Maturing a Nanobody Against a Response Regulator Domain, One Swap at a Time

The target is a response regulatory domain-containing protein from Sphingobacteriaceae; such domains typically accept a phosphoryl group in bacterial signaling. The binder is a nanobody. Structures and binding effects alike are computed here, not measured, so whether any of these designs really binds is unknown. Residue numbers simply count along each chain as shown.

Target sequence: MNAQVKVLIADDNELMQTVMKALFSRLLHNPEIVVCANLKDTFSRLQQQSFDFLLLDINMPGGDSDPQSVQEILAIQPQLKICMFTGNDKNLLSHSYLEAGAIAFIQKDHKIPAALEDVLKSAFK
Starting design: QVQLQESGGGLVQAGGSLRLSCAASGNTDASKGVGWYRQAPGKEREFVAAIFGTTFTLYADSVKGRFTISRDNAKNTVYLQMNSLKPEDTAVYYCASILYNYWGQGTQVTVSS

Folding the sequences together gives this model.
């Protein structure tokens, strides 16, 4: 990885935002990290700036993301690597999001650090 | 159902140490992803440290090398060992379950010069 990775975190949970920023900074070399707290702001920011990686929460105030959201985001930035992020059971949900074009699906549990490291190694090898 | 209880705060001289505890009751998974945050008067709440499981730890730059976060699985308790305390560490310290977005009530830490 020879360039600064640009990360967008879309999650309304301030605790998670803060922790995930620190985790991305530990796993990536000097990343640029932007946080949005809802889907509307996420779409708006994607129209303004290019990113390499999106961590996208499913449940957010003002509207949940769904597999169509993934398709719409990729229409804006076709090269964006999208990782879904959920408190729900990923085994029940992941198929439809991966078919829509997400590259990975992380469940919000104590394994987040290992799961994210694996996704990033695969995405930016 | 999930309850987090902070303890161990108090008044300490600069250069001193304190150990904060965050005991979880109810859903024991709540203690498997815990963060410590602090808020000084007139300032925004800031991240201090986090632990996932027992081994993966994260620290704010302002506390690296001085604070250590750890978890005791048997007691479902997360600790924040605070060494070399400075007056700017004065704040209410909160533990929170990152996974369940649940906060404790806070414990005051005051560091006198």
């Amino acid at each position: 990885m020879n360039a600064q990775v640009k990360v967008l975190i879309a999650d309304d949970n301030e605790l998670m935002q803060t922790v995930m920023k620190a985790l991305f900074s530990r796993l990536l070399h000097n990343p640029e990290i932007v946080v949005c707290a809802n889907l509307k702001d996420t779409f708006s920011r994607l129209q303004q700036q290019s990113f390499d990686f999106l961590l996208l929460d499913i449940n957010m105030p003002g509207g949940d993301s769904d597999p169509q959201s993934v398709q719409e985001i990729l229409a804006i930035q076709p090269q964006l690597k999208i990782c879904m992020f959920t408190g729900n059971d990923k085994n029940l949900l992941s198929h439809s999001y991966l078919e829509a074009g997400a590259i990975a699906f992380i469940q919000k549990d104590h394994k987040i650090p290992a799961a994210l490291e694996d996704v990033l190694k695969s995405a930016f090898k | 159902q999930v309850q987090l209880q902070e303890s161990g705060g108090g008044l300490v001289q600069a250069g001193g140490s304190l150990r904060l505890s965050c005991a979880a009751s109810g859903n024991t998974d709540a203690s498997k992803g815990v963060g410590w945050y602090r808020q000084a008067p007139g300032k925004e709440r800031e991240f201090v440290a986090a632990i996932f499981g027992t081994t993966f730890t994260l620290y704010a730059d302002s506390v690296k090398g001085r604070f250590t976060i750890s978890r005791d699985n048997a007691k479902n308790t997360v600790y924040l060992q605070m060494n070399s305390l400075k007056p700017e560490d004065t704040a209410v310290y909160y533990c929170a379950s990152i996974l369940y977005n649940y906060w404790g009530q806070g414990t005051q830490v005051t560091v006198s010069s």

In the predicted complex, the nanobody sits on a largely greasy patch of target helix, running from E14 to R26 and joined by I112 and P113, with loop residues N13 and K108 to H110 at its edge. CDR2 covers much of it: F52 lies against V19, H110, I112 and P113, F56 against L23, R26 and P113, and L58 against A22 and L23. In CDR3, A96 meets L15, I98 meets M16 and V19, and L99 meets D109. K32 in CDR1 touches H110. From the framework, F47 reaches V19, W103 reaches L15, and Y37 both touches L15 and hydrogen-bonds to its backbone.

This is the first working design. Each step makes one or two swaps in the working design, and they are carried forward only if binding is predicted to improve.

1. The first swap is I98V, in CDR3. I98 rests against target residues M16 and V19, and valine is the same kind of side chain, one carbon shorter. Predicted affinity stays about the same, so the starting design remains the working design. V98 keeps both contacts, probably because it is still branched and greasy.

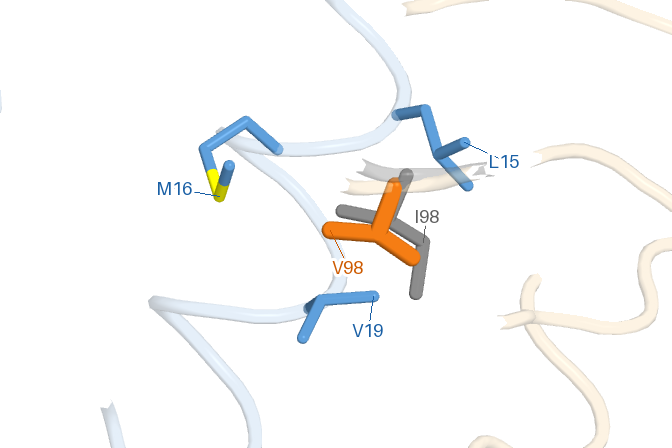
I98V beside target residues L15, M16 and V19, with the old side chain in gray, the new one in orange and the target's residues in blue. In every panel, a dashed line is a polar contact in that particular model; the discussion ignores those that don't recur across predictions.

2. Next comes G53A, in CDR2. G53 only grazes H110 of the target, and alanine adds a single methyl group. The swap is computed to be neutral, and the working design does not change. A53 makes no lasting contact with the target, so the small methyl likely has too little to rest on here.

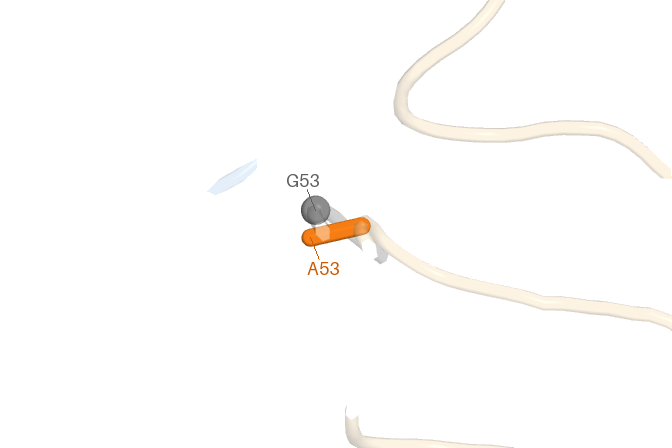
G53A in CDR2, with no target residue close enough to be drawn.

3. T57A also falls in CDR2. The backbone of T57 hydrogen-bonds to R26 of the target, while its side chain makes no listed contact. This swap is predicted to improve binding, and T57A enters the working design. A57 keeps the bond to R26, as expected for a bond made by the backbone. The contacts do not show where the gain comes from; losing a polar hydroxyl that had no partner on the target may help.

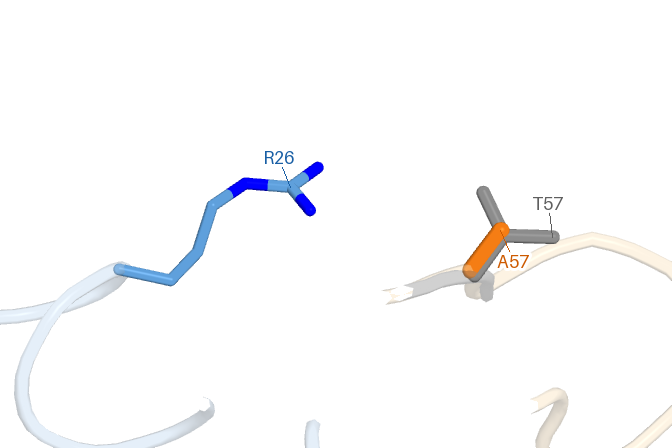
T57A beside target residue R26.

4. The swap F56L replaces an aromatic ring in CDR2 with a smaller greasy side chain. F56 lies against L23, R26 and P113. Predicted affinity decreases, and the working design stays as it was. L56 still touches R26 and P113 but loses L23, while I98 picks up a contact with L15. The likely reason is that leucine fills less of the space the ring occupied.

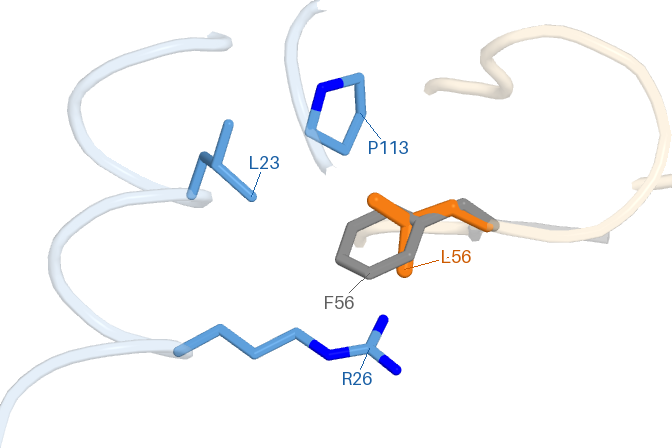
F56L beside target residues L23, R26 and P113.

5. In CDR3, S97I puts a large greasy side chain where a small polar one grazes L15. Binding is predicted to be about the same, and the swap is not kept. I97 also does no more than graze L15. Around it, I98 gains a backbone hydrogen bond to N13 and a contact with L15, while L99 moves from D109 to K108. The added bulk seems to find little target surface of its own.

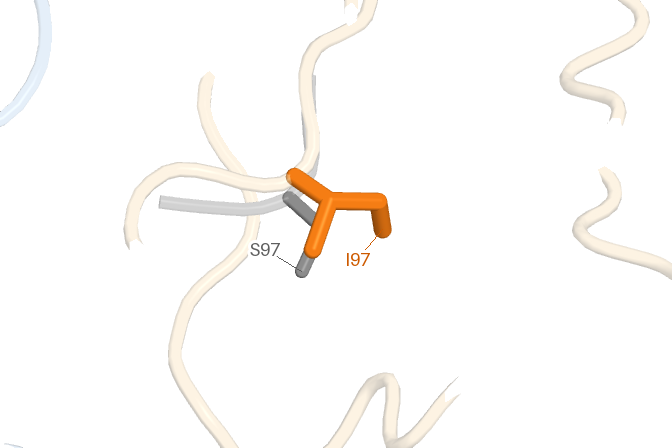
S97I in CDR3, with no target residue close enough to be drawn.

6. K32Q removes a positive charge from CDR1, where K32 rests against H110. The computed effect is close to nil, so K32 stays in the working design. Q32 merely brushes H110. The charge therefore does not seem to have an important partner on this part of the target.

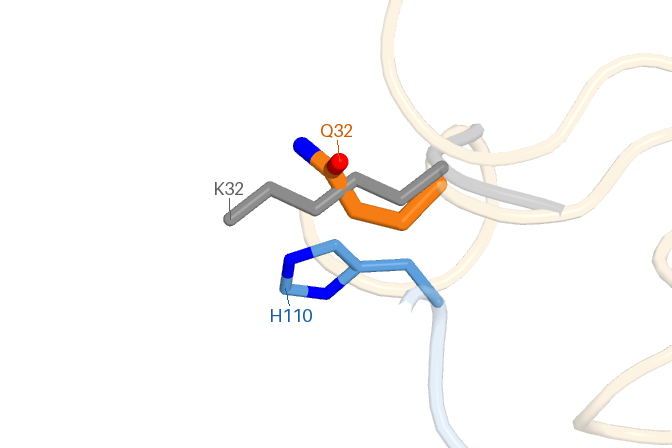
K32Q beside target residue H110.

7. Two swaps arrive together: A57S in CDR2 and L99R in CDR3. The backbone of A57 hydrogen-bonds to R26, and L99 rests against D109. The pair is predicted to impair binding and is dropped. The nanobody shifts on the target: S57 only grazes R26, and R99 touches G87 and hydrogen-bonds to its backbone. Y37 loses its bond to the L15 backbone and meets E14, while F47 trades V19 and A22 for L15 and T18. Arginine's positive charge may be awkward near K108, but the two swaps cannot be told apart.

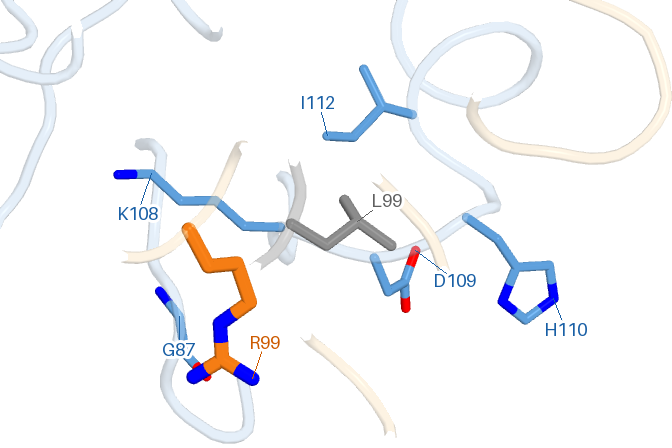
L99R beside target residues G87, K108, D109, H110 and I112.

8. Another CDR3 pair is A96L with L99N. A96 lies against L15, and L99 against D109. The combination is computed to be unfavorable, and the working design stands. L96 still meets L15, but N99 only grazes K108. The backbone bond from A57 to R26 disappears, F47 again moves from V19 and A22 to L15 and T18, and the side chain of Y37 now bonds to the backbone of E14. Polar asparagine may give up useful greasy contact, though A96L could share the blame.

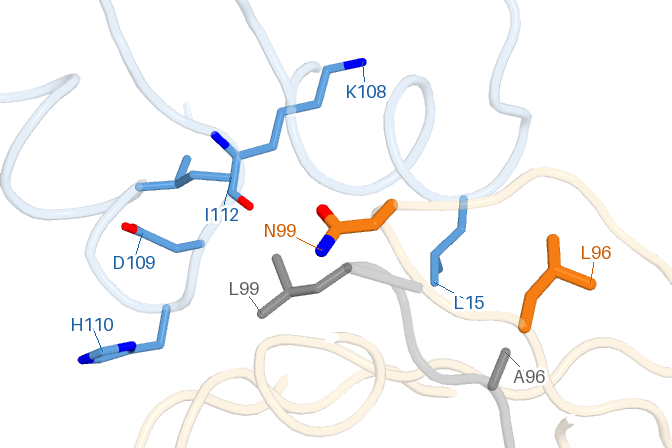
A96L and L99N beside target residues L15, K108, D109, H110 and I112.

9. L99I exchanges one greasy side chain for another of equal size at the CDR3 position that touches D109. Predicted affinity neither rises nor falls appreciably, and L99 is retained. I99 rests against both K108 and D109. Similar size and greasiness probably explain the similar result.

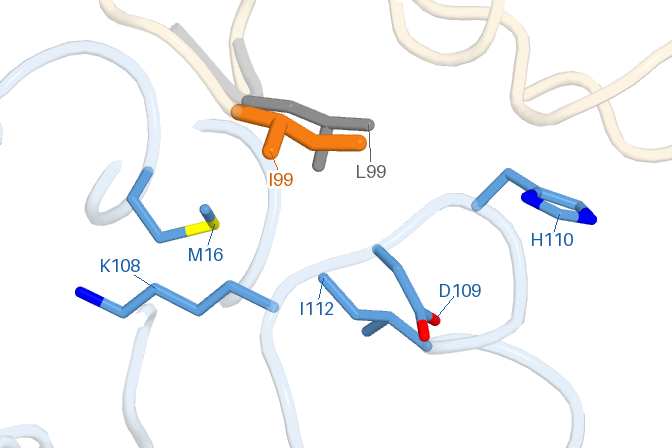
L99I beside target residues M16, K108, D109, H110 and I112.

10. Here A30I, in CDR1, is joined by I98V, in CDR3. A30 has no steady contact with the target; I98 touches M16 and V19. Together they are predicted to destabilize the complex strongly, and neither is kept. I30 still touches nothing on the target. V98 keeps its contacts and adds L15 and a backbone hydrogen bond to N13, L99 gains K108, and F52 loses I112. These contacts do not explain so large a drop. Because I98V alone was neutral in step 1, suspicion falls on A30I, but it was not tested by itself.

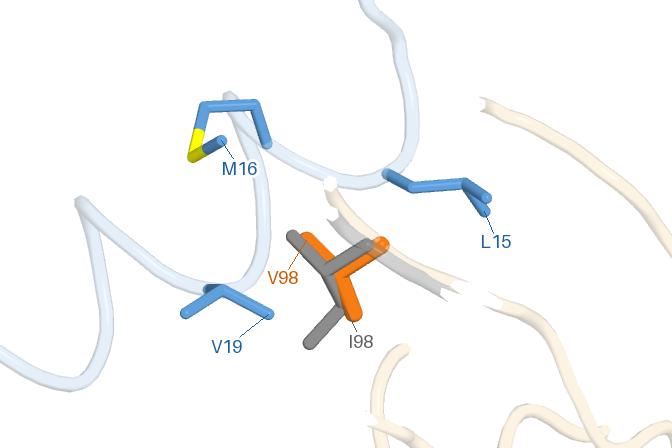
I98V, from the pair with A30I, beside target residues L15, M16 and V19.

11. G33I, in CDR1, and T55G, in CDR2, change two residues that have no steady contact with the target. Predicted affinity increases by a large margin, so both swaps join T57A in the working design. I33 lightly touches D109 and I112, while G55 touches nothing. Y37 and F47 now reach T18, and the backbone of I98 bonds to N13. In exchange, F47 leaves V19, A96 leaves L15, and L99 leaves D109. A greasy side chain near I112 may contribute, but the pair does not show which swap matters.

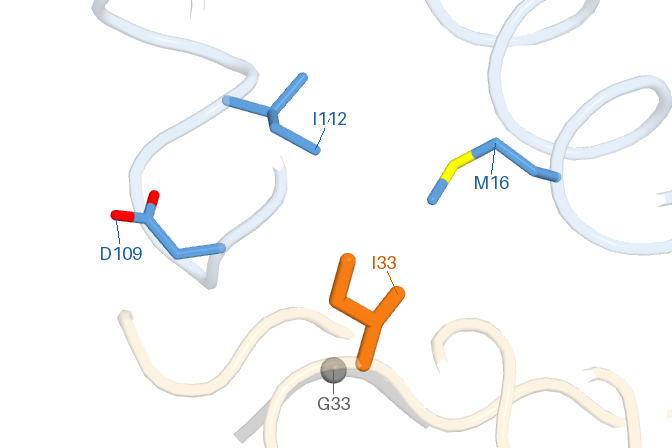
G33I beside target residues M16, D109 and I112.

12. The swaps L58D and L99K place charges in CDR2 and CDR3. In the current working design, L58 lies against A22, L23 and R26, and L99 against K108. The pair is computed to be highly unfavorable, leaving the working design unchanged. The prediction does not settle on a reliable placement, so no new contacts can be described. A charge facing A22 and L23, and a lysine facing K108, are both plausible problems.

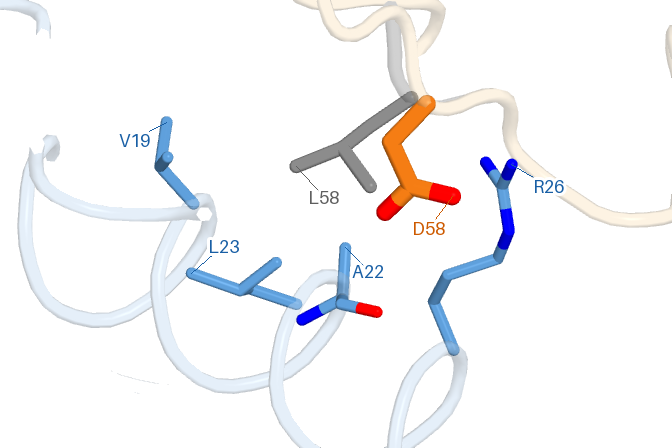
L58D, laid onto the earlier design's pose, beside target residues V19, A22, L23 and R26.

13. L58I and I98T are tried together. L58 touches A22, L23 and R26; I98 touches L15, M16 and V19, and its backbone bonds to N13. The complex is predicted to be much less stable, and both swaps are discarded. I58 meets V19 and A22 but loses L23 and R26. T98 keeps the N13 bond, L15 and M16 but loses V19. Nearby, F52 also leaves H110. Threonine's polar hydroxyl may suit this greasy surface poorly, though L58I may matter as much.

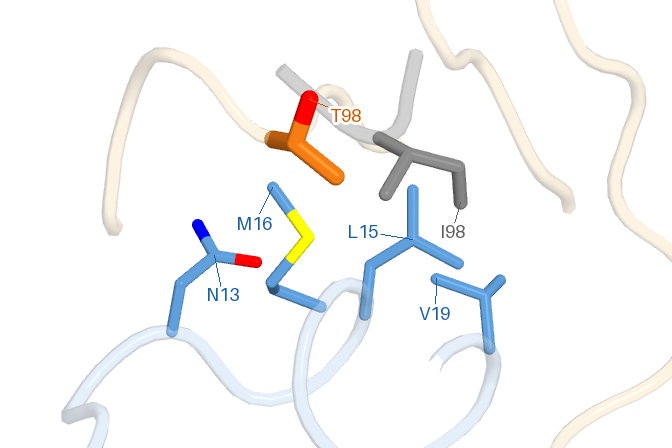
I98T beside target residues N13, L15, M16 and V19.

14. Two neighboring CDR2 positions change at once, with F56R and L58M. F56 covers L23, R26 and P113, while L58 covers A22, L23 and R26. Binding is predicted to be severely impaired, and the swaps go no further. Again the model offers no trustworthy placement. Arginine at 56 would bring a positive charge close to R26, a likely source of repulsion, but the share due to L58M is unknown.

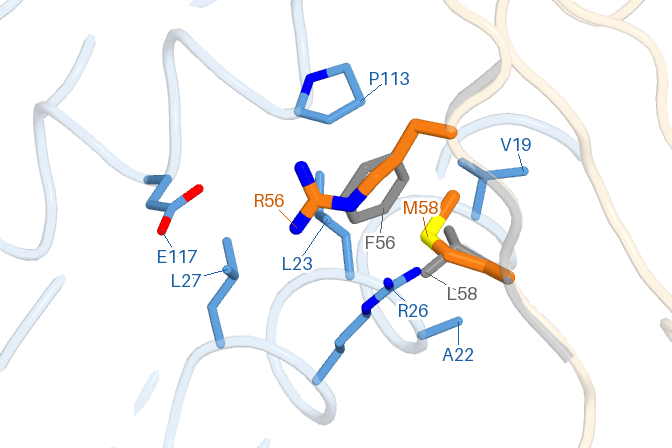
F56R and L58M beside target residues V19, A22, L23, R26, L27, P113 and E117.

15. L58S shrinks the same CDR2 leucine to a small polar residue, alongside I98V in CDR3. L58 touches A22, L23 and R26, and I98 touches L15, M16 and V19. A large loss of predicted affinity follows, and the working design holds. S58 only grazes A22 and R26, whereas V98 keeps every contact of I98, including the backbone bond to N13. A50 gains V19, and A96 gains L15. The lost greasy cover at 58 is the likelier cause, though this pair does not prove it.

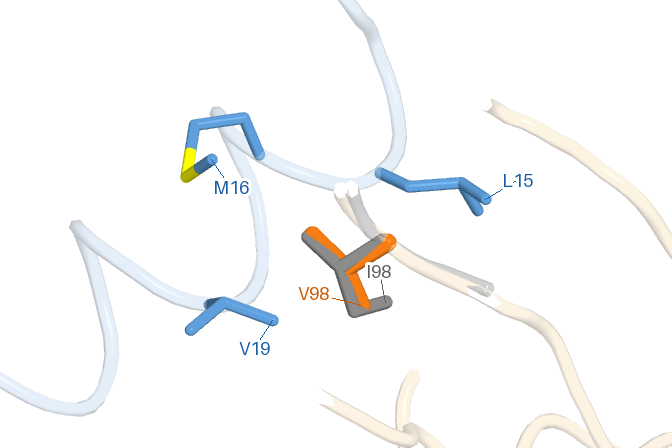
I98V, from the pair with L58S, beside target residues L15, M16 and V19.

16. G53A returns, now paired with N101Q in CDR3. G53 grazes H110, and N101 rests against N13 and L15. The pair is predicted to stabilize the complex, and both swaps enter the working design. A53 now sits against H110; Q101 keeps N13 but lets go of L15. The extra methyl contact may help, yet G53A alone was neutral in step 2 on an earlier design, so the gain cannot be assigned.

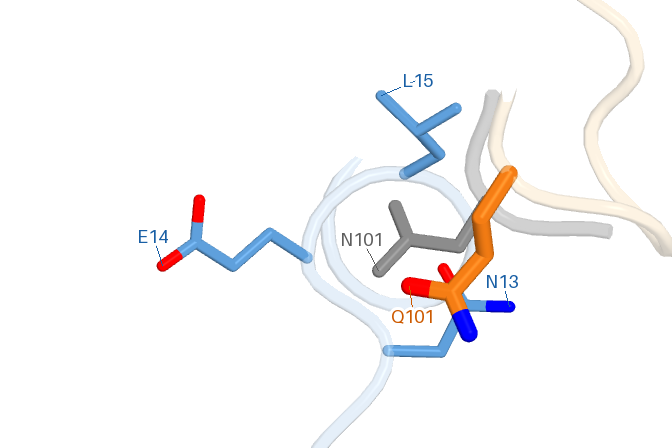
N101Q beside target residues N13, E14 and L15.

17. F56N, in CDR2, comes with S97G, in CDR3. F56 lies against L23, R26 and P113, and S97 grazes L15. Predicted affinity decreases, and the pair is rejected. N56 hydrogen-bonds to R26 and touches P113 but loses L23; G97 still grazes L15, and L58 gains V19. A polar bond probably does not make up for the lost aromatic surface, although S97G may also contribute.

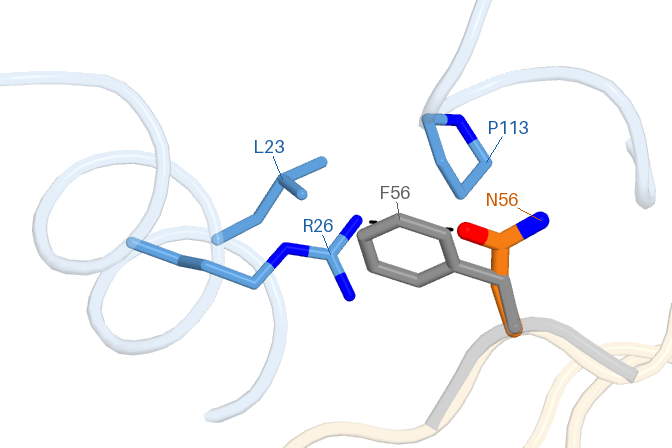
F56N beside target residues L23, R26 and P113.

The best design overall is therefore the working design from step 16, carrying G33I, G53A, T55G, T57A and N101Q. It is predicted to bind far better than the starting design, with a confidently modelled interface.

Final design: QVQLQESGGGLVQAGGSLRLSCAASGNTDASKIVGWYRQAPGKEREFVAAIFATGFALYADSVKGRFTISRDNAKNTVYLQMNSLKPEDTAVYYCASILYQYWGQGTQVTVSS

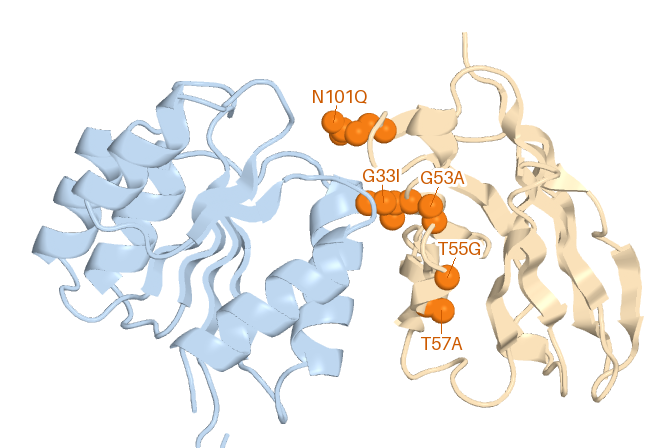
The whole final complex, with the target in pale blue, the binder in pale orange and the side chains that differ from the start as orange spheres.

What this target wants from a binder

The predictions favor a greasy CDR2 surface over the target's helix. Position 56 is the clearest case: phenylalanine covers L23, R26 and P113, and leucine alone is predicted to be worse. Asparagine and arginine also fared worse, each with a partner swap. Leucine at 58 looks similarly valuable against A22, L23 and R26, since all four replacements came with large predicted losses, but always in pairs.

In CDR3, position 98 wants a branched, greasy side chain facing L15, M16 and V19. Valine alone matches isoleucine; threonine is doubtful. Position 99, near K108 and D109, accepts leucine or isoleucine, while polar or charged choices appeared only in unfavorable pairs. Position 97 tolerates either serine or isoleucine.

At 57, a small alanine is favored, with its backbone bonded to R26. At 32, lysine and glutamine are about equal beside H110. Isoleucine at 33 with glycine at 55, and alanine at 53 with glutamine at 101, are favored as pairs, their separate shares unresolved.

The things to avoid are shrinking the aromatic at 56, putting charge or polarity against the greasy helix, and, more tentatively, adding bulk at 30, where the contacts give no warning of trouble.